# An antibody Fv against a Polynucleobacter copper-binding protein

The target is a copper-binding protein from Polynucleobacter, possibly just one domain of it.

Target sequence: MKKFVFGILFLITSLSWAAPDWTKAQIVKVEPERHRIVLKHERIQSIDMDAMTMLFDTAPKLNLKGYKAGDQVRFQVKISDGALEVVALEKAP

Starting Fv: VH: QVQLQESGPGLVAPSQSLSITCTVSGFSLTSYNVNWVRQPPGKGLEWLGMIYYSGYIDYNSALKSRLSISKDNSKSQVFLKMNSLHTDDTARYYCARNEKRAKFYWGQGTTVTVSS VL: DIVLTQSPASLSASVGETVTITCRASGNVYQAFAWYQQKQGKSPQLLVYYTSRLADGVPSRFSGSGSGTQYSLKINSLQPDDFGSYYCQHYSDLYTFGGGTKLEIK

Co-folded model of the target and the binder:
């Protein structure tokens, strides 16, 4: 008599989420008081978006002071309530 | 549930001032921006200004000299004042919450007629 | 300030036809572009945001496209319920609406 049931359950539970990808960009414009940023960004894998220059809203807790036009950055974006929102932003080499 | 209700004077004489109150429920004014938009009878939409959750304010540049937007977070109220009214200011006035640029929740609007 | 020139101002079409409404911006709006539908006596309703993303509940026969200064709304297989006014809007610096397009169904 055979009975199965082991390794498969672990694989299913480990695949339930994916971390947002980091995307490279150059800052075109920063508007800290409006919580907005314009990024010339590379392809965003997590939302299947081609490289373009686009305006994004930024999360309220994200501090935009210290960033300026021309900066090379990497960022993460999410879709929240029908909006594209930058939720992480870092300077990059 | 999200609701916005405008309350205004209905009829106002030229050269006087307009005051409209937007009372909101179902959300906090410390978390969302609120816009003012008007629509003259039979005409298109005109954005007037926005007060941000932070208290920052943007105005339509053509109207900025006559507009004042403010809010009281604790009373859940947003205020629009417009000075030096003309008959061209006759319109339906809306307040609207925006969802991060993508979606507005609109009030029903209130009609203001500027006439002698 | 960036102004929008929306065209046509009015449009008549038959049920089942495809129509396109356009907006030209006086400067780059960086994909911060939306389309609204307004039925008579009602508040405006969002159709498209971020140029090409459909709002919840909007039928797939609506589509938006554009970049830079040129943007379009396309309505495939026009239905009787599609009549009304349409407005383009950008939100790249301040909020600005186009002049509107009145769509009449023949």
């Amino acid at each position: 008599m055979k009975k199965f049931v082991f390794g498969i359950l672990f694989l299913i539970t480990s695949l339930s989420w994916a971390a947002p990808d980091w995307t490279k960009a150059q800052i075109v414009k920063v508007e800290p008081e409006r919580h907005r940023i314009v990024l010339k960004h590379e392809r965003i894998q997590s939302i299947d978006m081609d490289a373009m220059t686009m305006l994004f809203d930024t999360a309220p807790k994200l501090n935009l002071k210290g960033y300026k036009a021309g900066d090379q950055v990497r960022f993460q974006v999410k879709i929240s309530d029908g909006a594209l929102e930058v939720v992480a932003l870092e300077k990059a080499p | 549930q999200v609701q916005l209700q405008e309350s205004g004077p209905g009829l106002v004489a030229p050269s006087q001032s307009l005051s409209i109150t937007c009372t909101v429920s179902g959300f906090s004014l410390t978390s969302y921006n609120v816009n003012w938009v008007r629509q003259p009878p039979g005409k298109g939409l005109e954005w007037l200004g926005m007060i941000y959750y932070s208290g920052y304010i943007d105005y339509n540049s053509a109207l900025k000299s006559r507009l004042s937007i403010s809010k009281d977070n604790s009373k859940s109220q947003v205020f629009l004042k417009m000075n030096s009214l003309h008959t061209d200011d006759t319109a339906r006035y809306y307040c609207a919450r925006n969802e991060k640029r993508a979606k507005f929740y609109w009030g029903q609007g209130t009609t203001v007629t500027v006439s002698s | 300030d960036i102004v929008l020139t929306q065209s046509p101002a009015s449009l008549s079409a038959s049920v089942g036809e495809t129509v396109t409404i356009t907006c030209r911006a006086s400067g780059n709006v960086y994909q911060a572009f939306a389309w609204y539908q307004q039925k008579q006596g009602k508040s405006p309703q969002l159709l498209v945001y971020y140029t090409s993303r459909l709002a919840d509940g909007v039928p797939s026969r609506f589509s938006g496209s554009g970049s830079g200064t040129q943007y379009s709304l396309k309505i495939n297989s026009l239905q009787p319920d599609d009549f009304g006014s349409y407005y383009c809007q950008h939100y790249s610096d301040l909020y600005t609406f186009g002049g509107g397009t009145k769509l009449e169904i023949k």

The site is mostly β-strand. It includes a charged stretch from Glu31 to Arg36, a largely hydrophobic patch of Val38 and Met52 through Leu55, nearby Asp57, and a turn around Gly82.

Antibody residues carry H: or L: for the heavy or light chain, and target residues have no prefix. Numbering is sequential along each chain. Every structure and binding effect here is computed, and none is measured. Each round applies one or two swaps to the incumbent, the best design so far.

## CDR-L3 and CDR-H2 along the charged stretch

We begin with L:D93Y, at an aspartate whose backbone hydrogen-bonds to Arg36. Predicted binding drops sharply. The variant has no reliable pose, so its contacts cannot be read. Plausibly, a small acid suits the neighborhood of Arg34 and Arg36 better than a bulky ring.

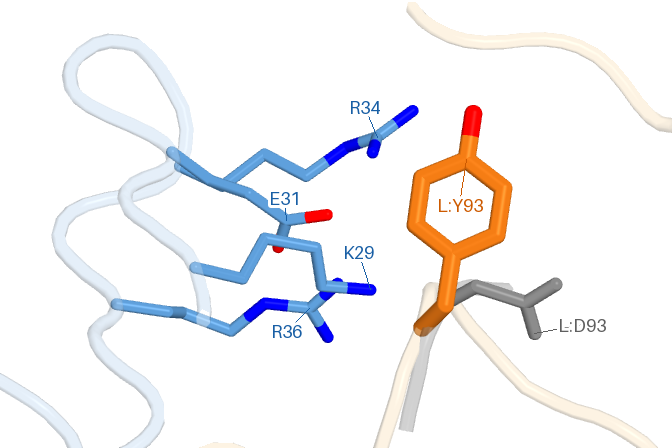
L:D93Y overlaid on the earlier pose near Lys29, Glu31, Arg34 and Arg36, with the old side chain gray, the new one orange and target residues blue. Dashes in these pictures mark polar contacts in a single prediction; the description keeps to bonds found in a majority of the models.

The next round pairs H:Y53N with L:A32S. H:Tyr53 hydrogen-bonds to His35 and rests against it and Pro60, while L:Ala32 sits on Leu55. Once both are introduced, the Fv becomes a weaker binder in the model. The asparagine finds no lasting contact, the serine only grazes Leu55, and L:Tyr30 loses its hold on that leucine. Either swap could be responsible, since both give up nonpolar contact.

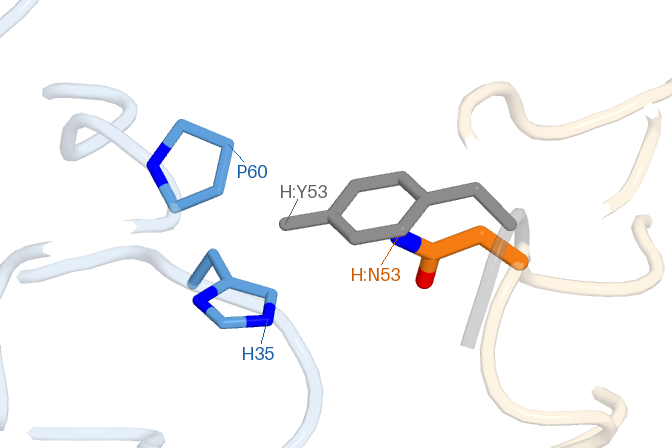
H:Y53N beside His35 and Pro60.

L:S92W replaces a serine that also hydrogen-bonds to Arg36 through its backbone. The swap probably leaves the Fv binding less tightly. Tryptophan keeps that bond and reaches Lys29, Val38 and Leu55, but L:Tyr30 and L:Gln31 lose packing on Met52, Met54 and Leu55. The indole seems to gain its contacts at CDR-L1's expense.

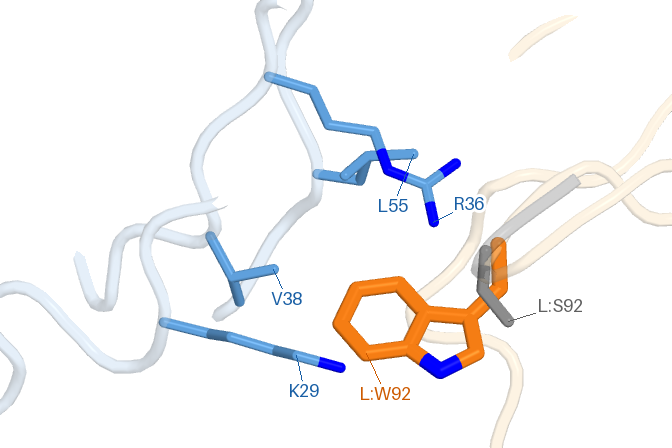
L:S92W among Lys29, Arg36, Val38 and Leu55.

H:Y53F removes the hydroxyl from the tyrosine on His35 and Pro60, while H:S54I replaces a serine that just brushes Glu33. This variant is predicted to perform far worse than the incumbent. No dependable pose emerges. Losing the His35 hydrogen bond could matter, as could adding hydrophobic bulk near a glutamate, but the two cannot be separated.

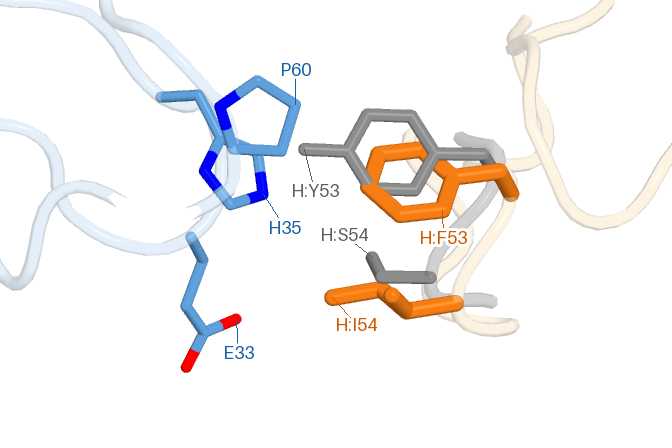
H:Y53F and H:S54I overlaid on the earlier pose, with Glu33, His35 and Pro60.

H:D58V changes an aspartate that forms a salt bridge with Arg34. It weakens predicted binding. Valine hardly reaches the arginine, which pairs with L:Asp93 instead, and L:Tyr30 loses packing on Leu55. The substitute bridge apparently does not make up for the original.

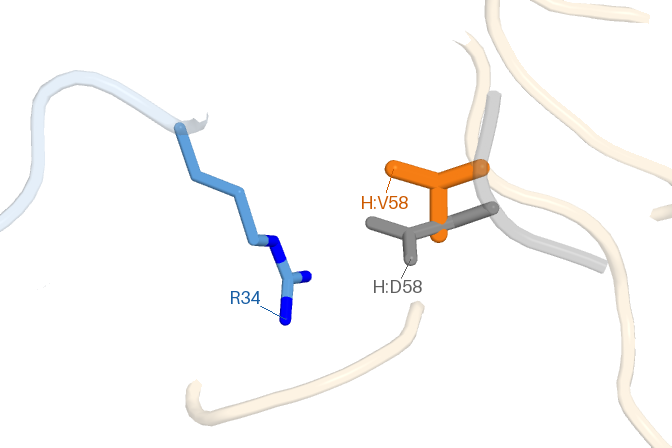
H:D58V next to Arg34.

## CDR-L1 on the hydrophobic patch

L:Y30H alters a tyrosine that lies across Val38, Thr53, Met54 and Leu55 and makes a backbone-to-backbone hydrogen bond with Leu55. The computed effect is unfavorable. Histidine merely skims Thr53 and Met54, the backbone bond disappears, and L:Gln31 and L:Tyr50 lose contacts too. A smaller, more polar ring probably covers this patch too poorly to seat the loop.

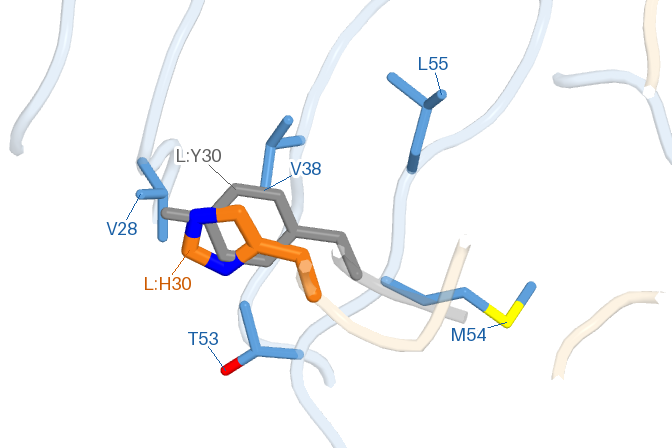
L:Y30H with Val28, Val38, Thr53, Met54 and Leu55.

L:Y30E revisits that tyrosine, together with L:Y49E at a framework tyrosine resting on Gly82. Predicted binding falls steeply. There is no trustworthy pose to inspect. A carboxylate on the hydrophobic patch should be costly, which agrees with the histidine result, though L:Y49E may share the blame.

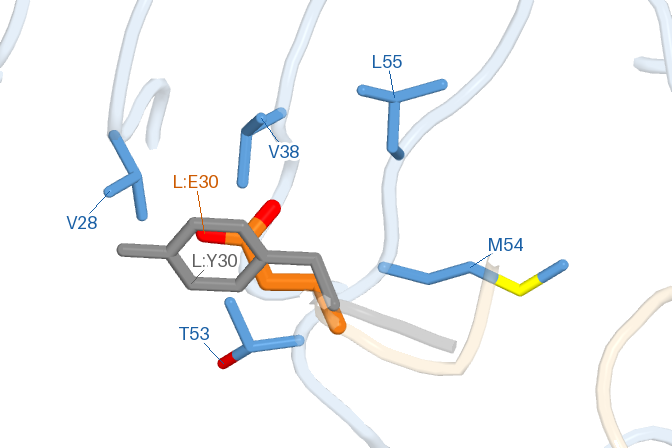
L:Y30E overlaid on the earlier pose, with Val38, Thr53, Met54 and Leu55.

## The heavy chain at the target's arginines

H:R101S replaces a CDR-H3 arginine that forms a salt bridge with Asp57 but also presses against the like-charged Arg36. With this swap, the Fv becomes a tighter binder by prediction. Serine keeps a hydrogen bond to Asp57 without putting positive charge beside Arg36, and that relief likely outweighs the lost bridge. This design is now the incumbent.

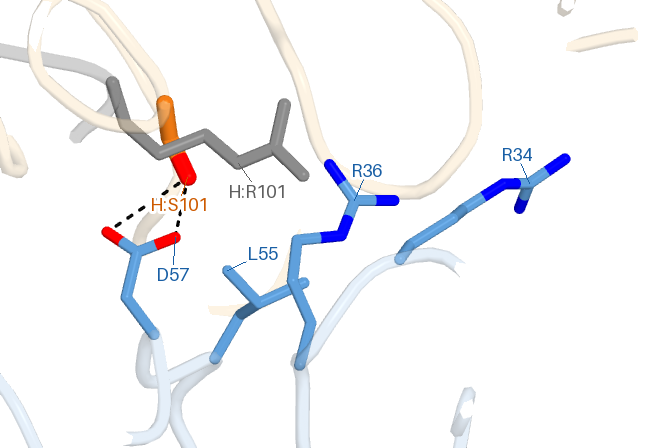
H:R101S with Arg34, Arg36, Leu55 and Asp57.

H:Y52R changes a tyrosine that packs against Arg34. It is expected to leave the Fv binding far less tightly. The new arginine still lies against Arg34, and L:Tyr50 loses its hydrogen bond to Asp57. Repulsion is the likely cause: an aromatic ring is a good neighbor for a cation, whereas another guanidinium brings like charges together.

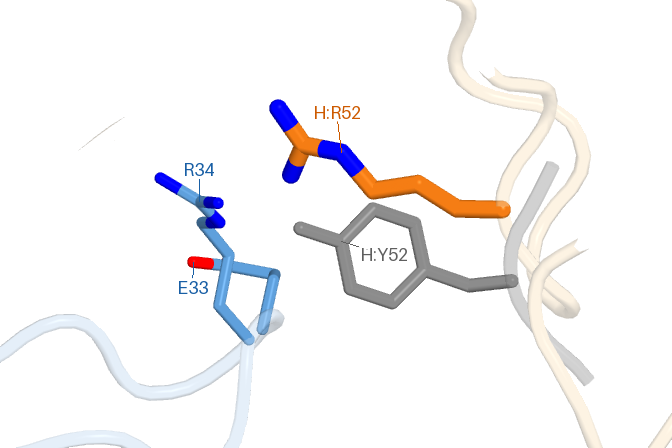
H:Y52R near Glu33 and Arg34.

## The light chain from Arg36 to Gly82

L:Y91F trims the hydroxyl from a tyrosine that bonds to Arg36 through its backbone. The variant performs on par with the incumbent in the model. Phenylalanine retains the bond and packs on Leu55, and L:Tyr49 gains a hydrogen bond to the Gly82 backbone. The hydroxyl looks dispensable, but the swap is not carried forward.

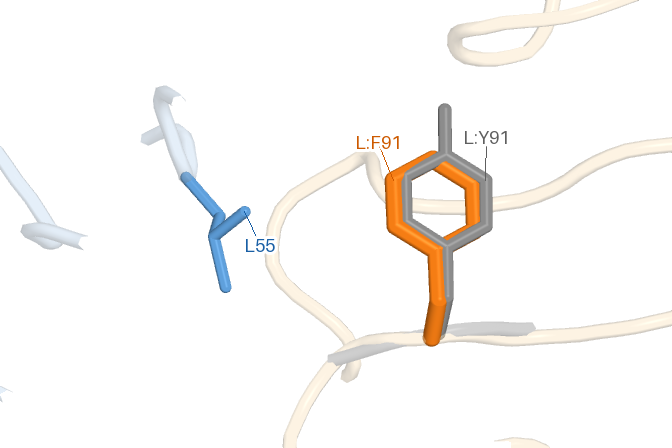
L:Y91F beside Leu55.

L:Y91D changes the same tyrosine, this time with L:Y49E at the ring on Gly82. The pair weakens computed binding. The backbone bond to Arg36 survives, but the glutamate scarcely meets Gly82, H:Ser101 loses its bond to Asp57, and L:Asp93 comes close to the like-charged Glu31 while bridging to Arg34. Trading rings for acids seems to unsettle the interface, though neither swap is tested alone.

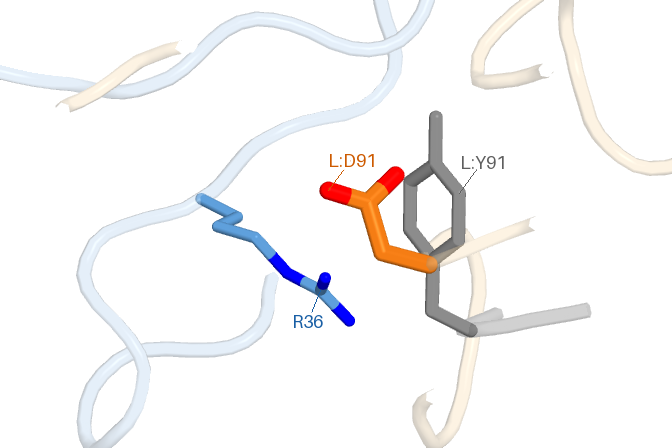
L:Y91D beside Arg36.

## The rim at Glu33 and Glu85

H:Y56V shortens a tyrosine that leans on Glu33 in the incumbent. The predicted effect on binding is unfavorable. Valine makes no consistent contact, and L:Asp93 again sits near Glu31, with a bridge to Arg34. H:Tyr52 gains a hydrogen bond to Arg34, but that apparently cannot replace the ring's coverage of the rim.

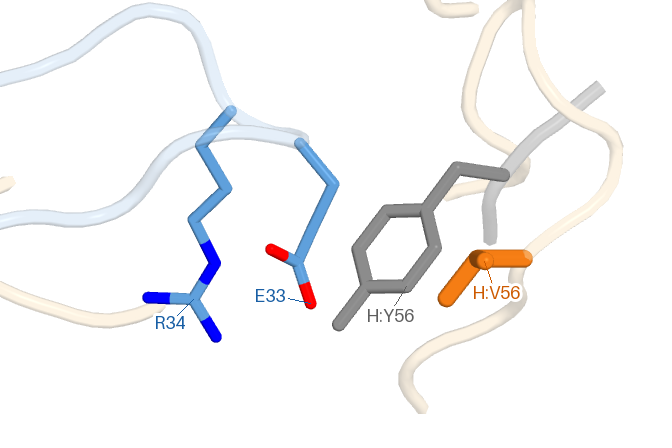
H:Y56V near Glu33 and Arg34.

H:K100G removes a lysine that packs on Ala83 and forms a salt bridge with Glu85. Predicted binding rises. Glycine makes only glancing contact with Asp57, Gly82 and Ala83, but H:Ala102 gains a backbone-to-backbone hydrogen bond with Gly82. L:Asp56 now touches Asp81, and L:Tyr50 trades its bond to Asp57 for one to the Leu55 backbone. Glycine's small size and flexibility may let CDR-H3 settle against the turn. The swap joins H:R101S in the incumbent.

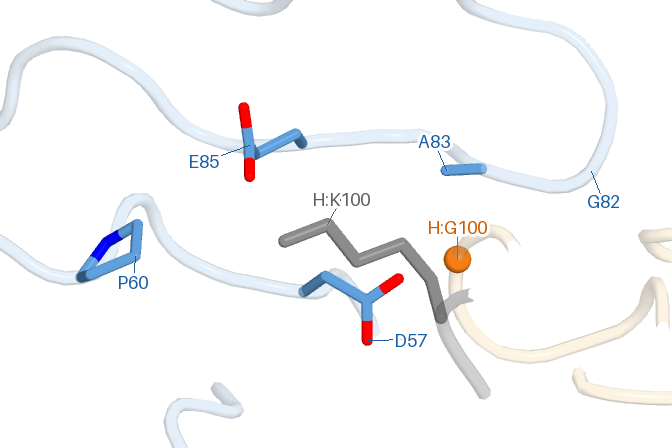
H:K100G with Asp57, Gly82, Ala83 and Glu85.

## The light-chain loops and CDR-H2

L:Y50V comes with L:L94K. The tyrosine contacts Met54, Leu55, Ala83 and Leu84 and bonds to the Leu55 backbone, while the leucine only brushes Arg34. Together they probably leave the Fv binding more tightly. Valine packs on Leu84 alone, and lysine stays at the fringe of Arg34. H:Ala102 gains packing on Gly82, and L:Asp56 no longer packs on Asp81. These contacts do not clearly explain the gain, and neither swap can be credited alone. Both are kept.

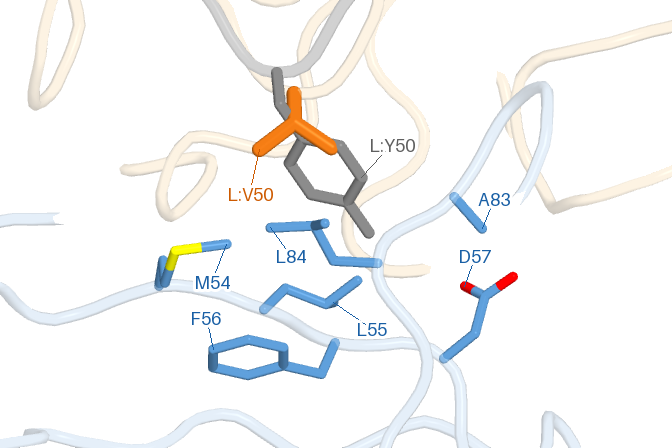
L:Y50V with Met54, Leu55, Ala83 and Leu84.

H:Y56K and L:Y30F change the tyrosine on Glu33 and the one on Val38, Thr53 and Met54. The variant is predicted to perform worse than the incumbent. Phenylalanine preserves the packing and the Leu55 backbone bond, and lysine forms a salt bridge with Glu33. However, H:Asp58 loses Arg34, H:Tyr53 loses Pro60, and H:Ser101 loses a backbone bond to Gly82. The damage in CDR-H2 points toward the lysine, consistent with the valine result, but the pairing leaves that unproven.

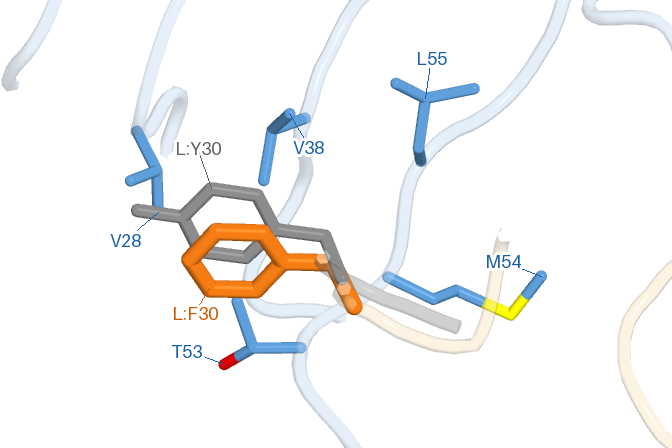
L:Y30F with Val38, Thr53, Met54 and Leu55.

## What this surface asks of a binder

The best design carries H:K100G, H:R101S, L:Y50V and L:L94K. It is predicted to bind far better than the starting Fv, with a confidently modelled interface.

Final Fv: VH: QVQLQESGPGLVAPSQSLSITCTVSGFSLTSYNVNWVRQPPGKGLEWLGMIYYSGYIDYNSALKSRLSISKDNSKSQVFLKMNSLHTDDTARYYCARNEGSAKFYWGQGTTVTVSS VL: DIVLTQSPASLSASVGETVTITCRASGNVYQAFAWYQQKQGKSPQLLVYVTSRLADGVPSRFSGSGSGTQYSLKINSLQPDDFGSYYCQHYSDKYTFGGGTKLEIK

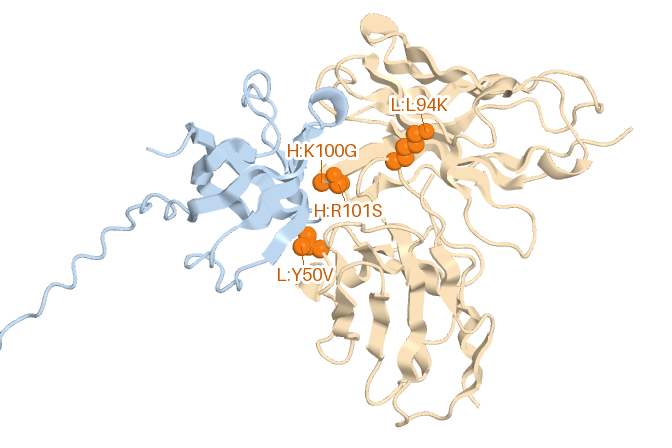
The final complex, with the target pale blue, the binder pale orange and the changed side chains as orange spheres.

Along the charged stretch, the predictions favor aromatic and acidic partners: H:Tyr52 and H:Asp58 at Arg34, H:Tyr56 on Glu33, and L:Asp93 with its backbone bonded to both arginines. H:Tyr53 on His35 and Pro60 also looks worth keeping, though it is only changed in pairs.

On the hydrophobic patch, they favor a large aromatic ring such as L:Tyr30, with its backbone paired to Leu55. L:Tyr91 can lose its hydroxyl, and a small residue like L:Ser92 appears to leave CDR-L1 room.

In CDR-H3, they favor the small H:Gly100 and H:Ser101, which leave the loop bonded to Asp57, Arg36 and the Gly82 backbone. Nearby, L:Val50 covers Leu84 and H:Lys103 pairs with Asp81.

The modelling argues against arginines facing Arg34 or Arg36, extra bulk at L:Ser92 or L:Asp93, and probably acids in place of the light chain's contact tyrosines. Judge each salt bridge by its surroundings, since two of the favored swaps give one up.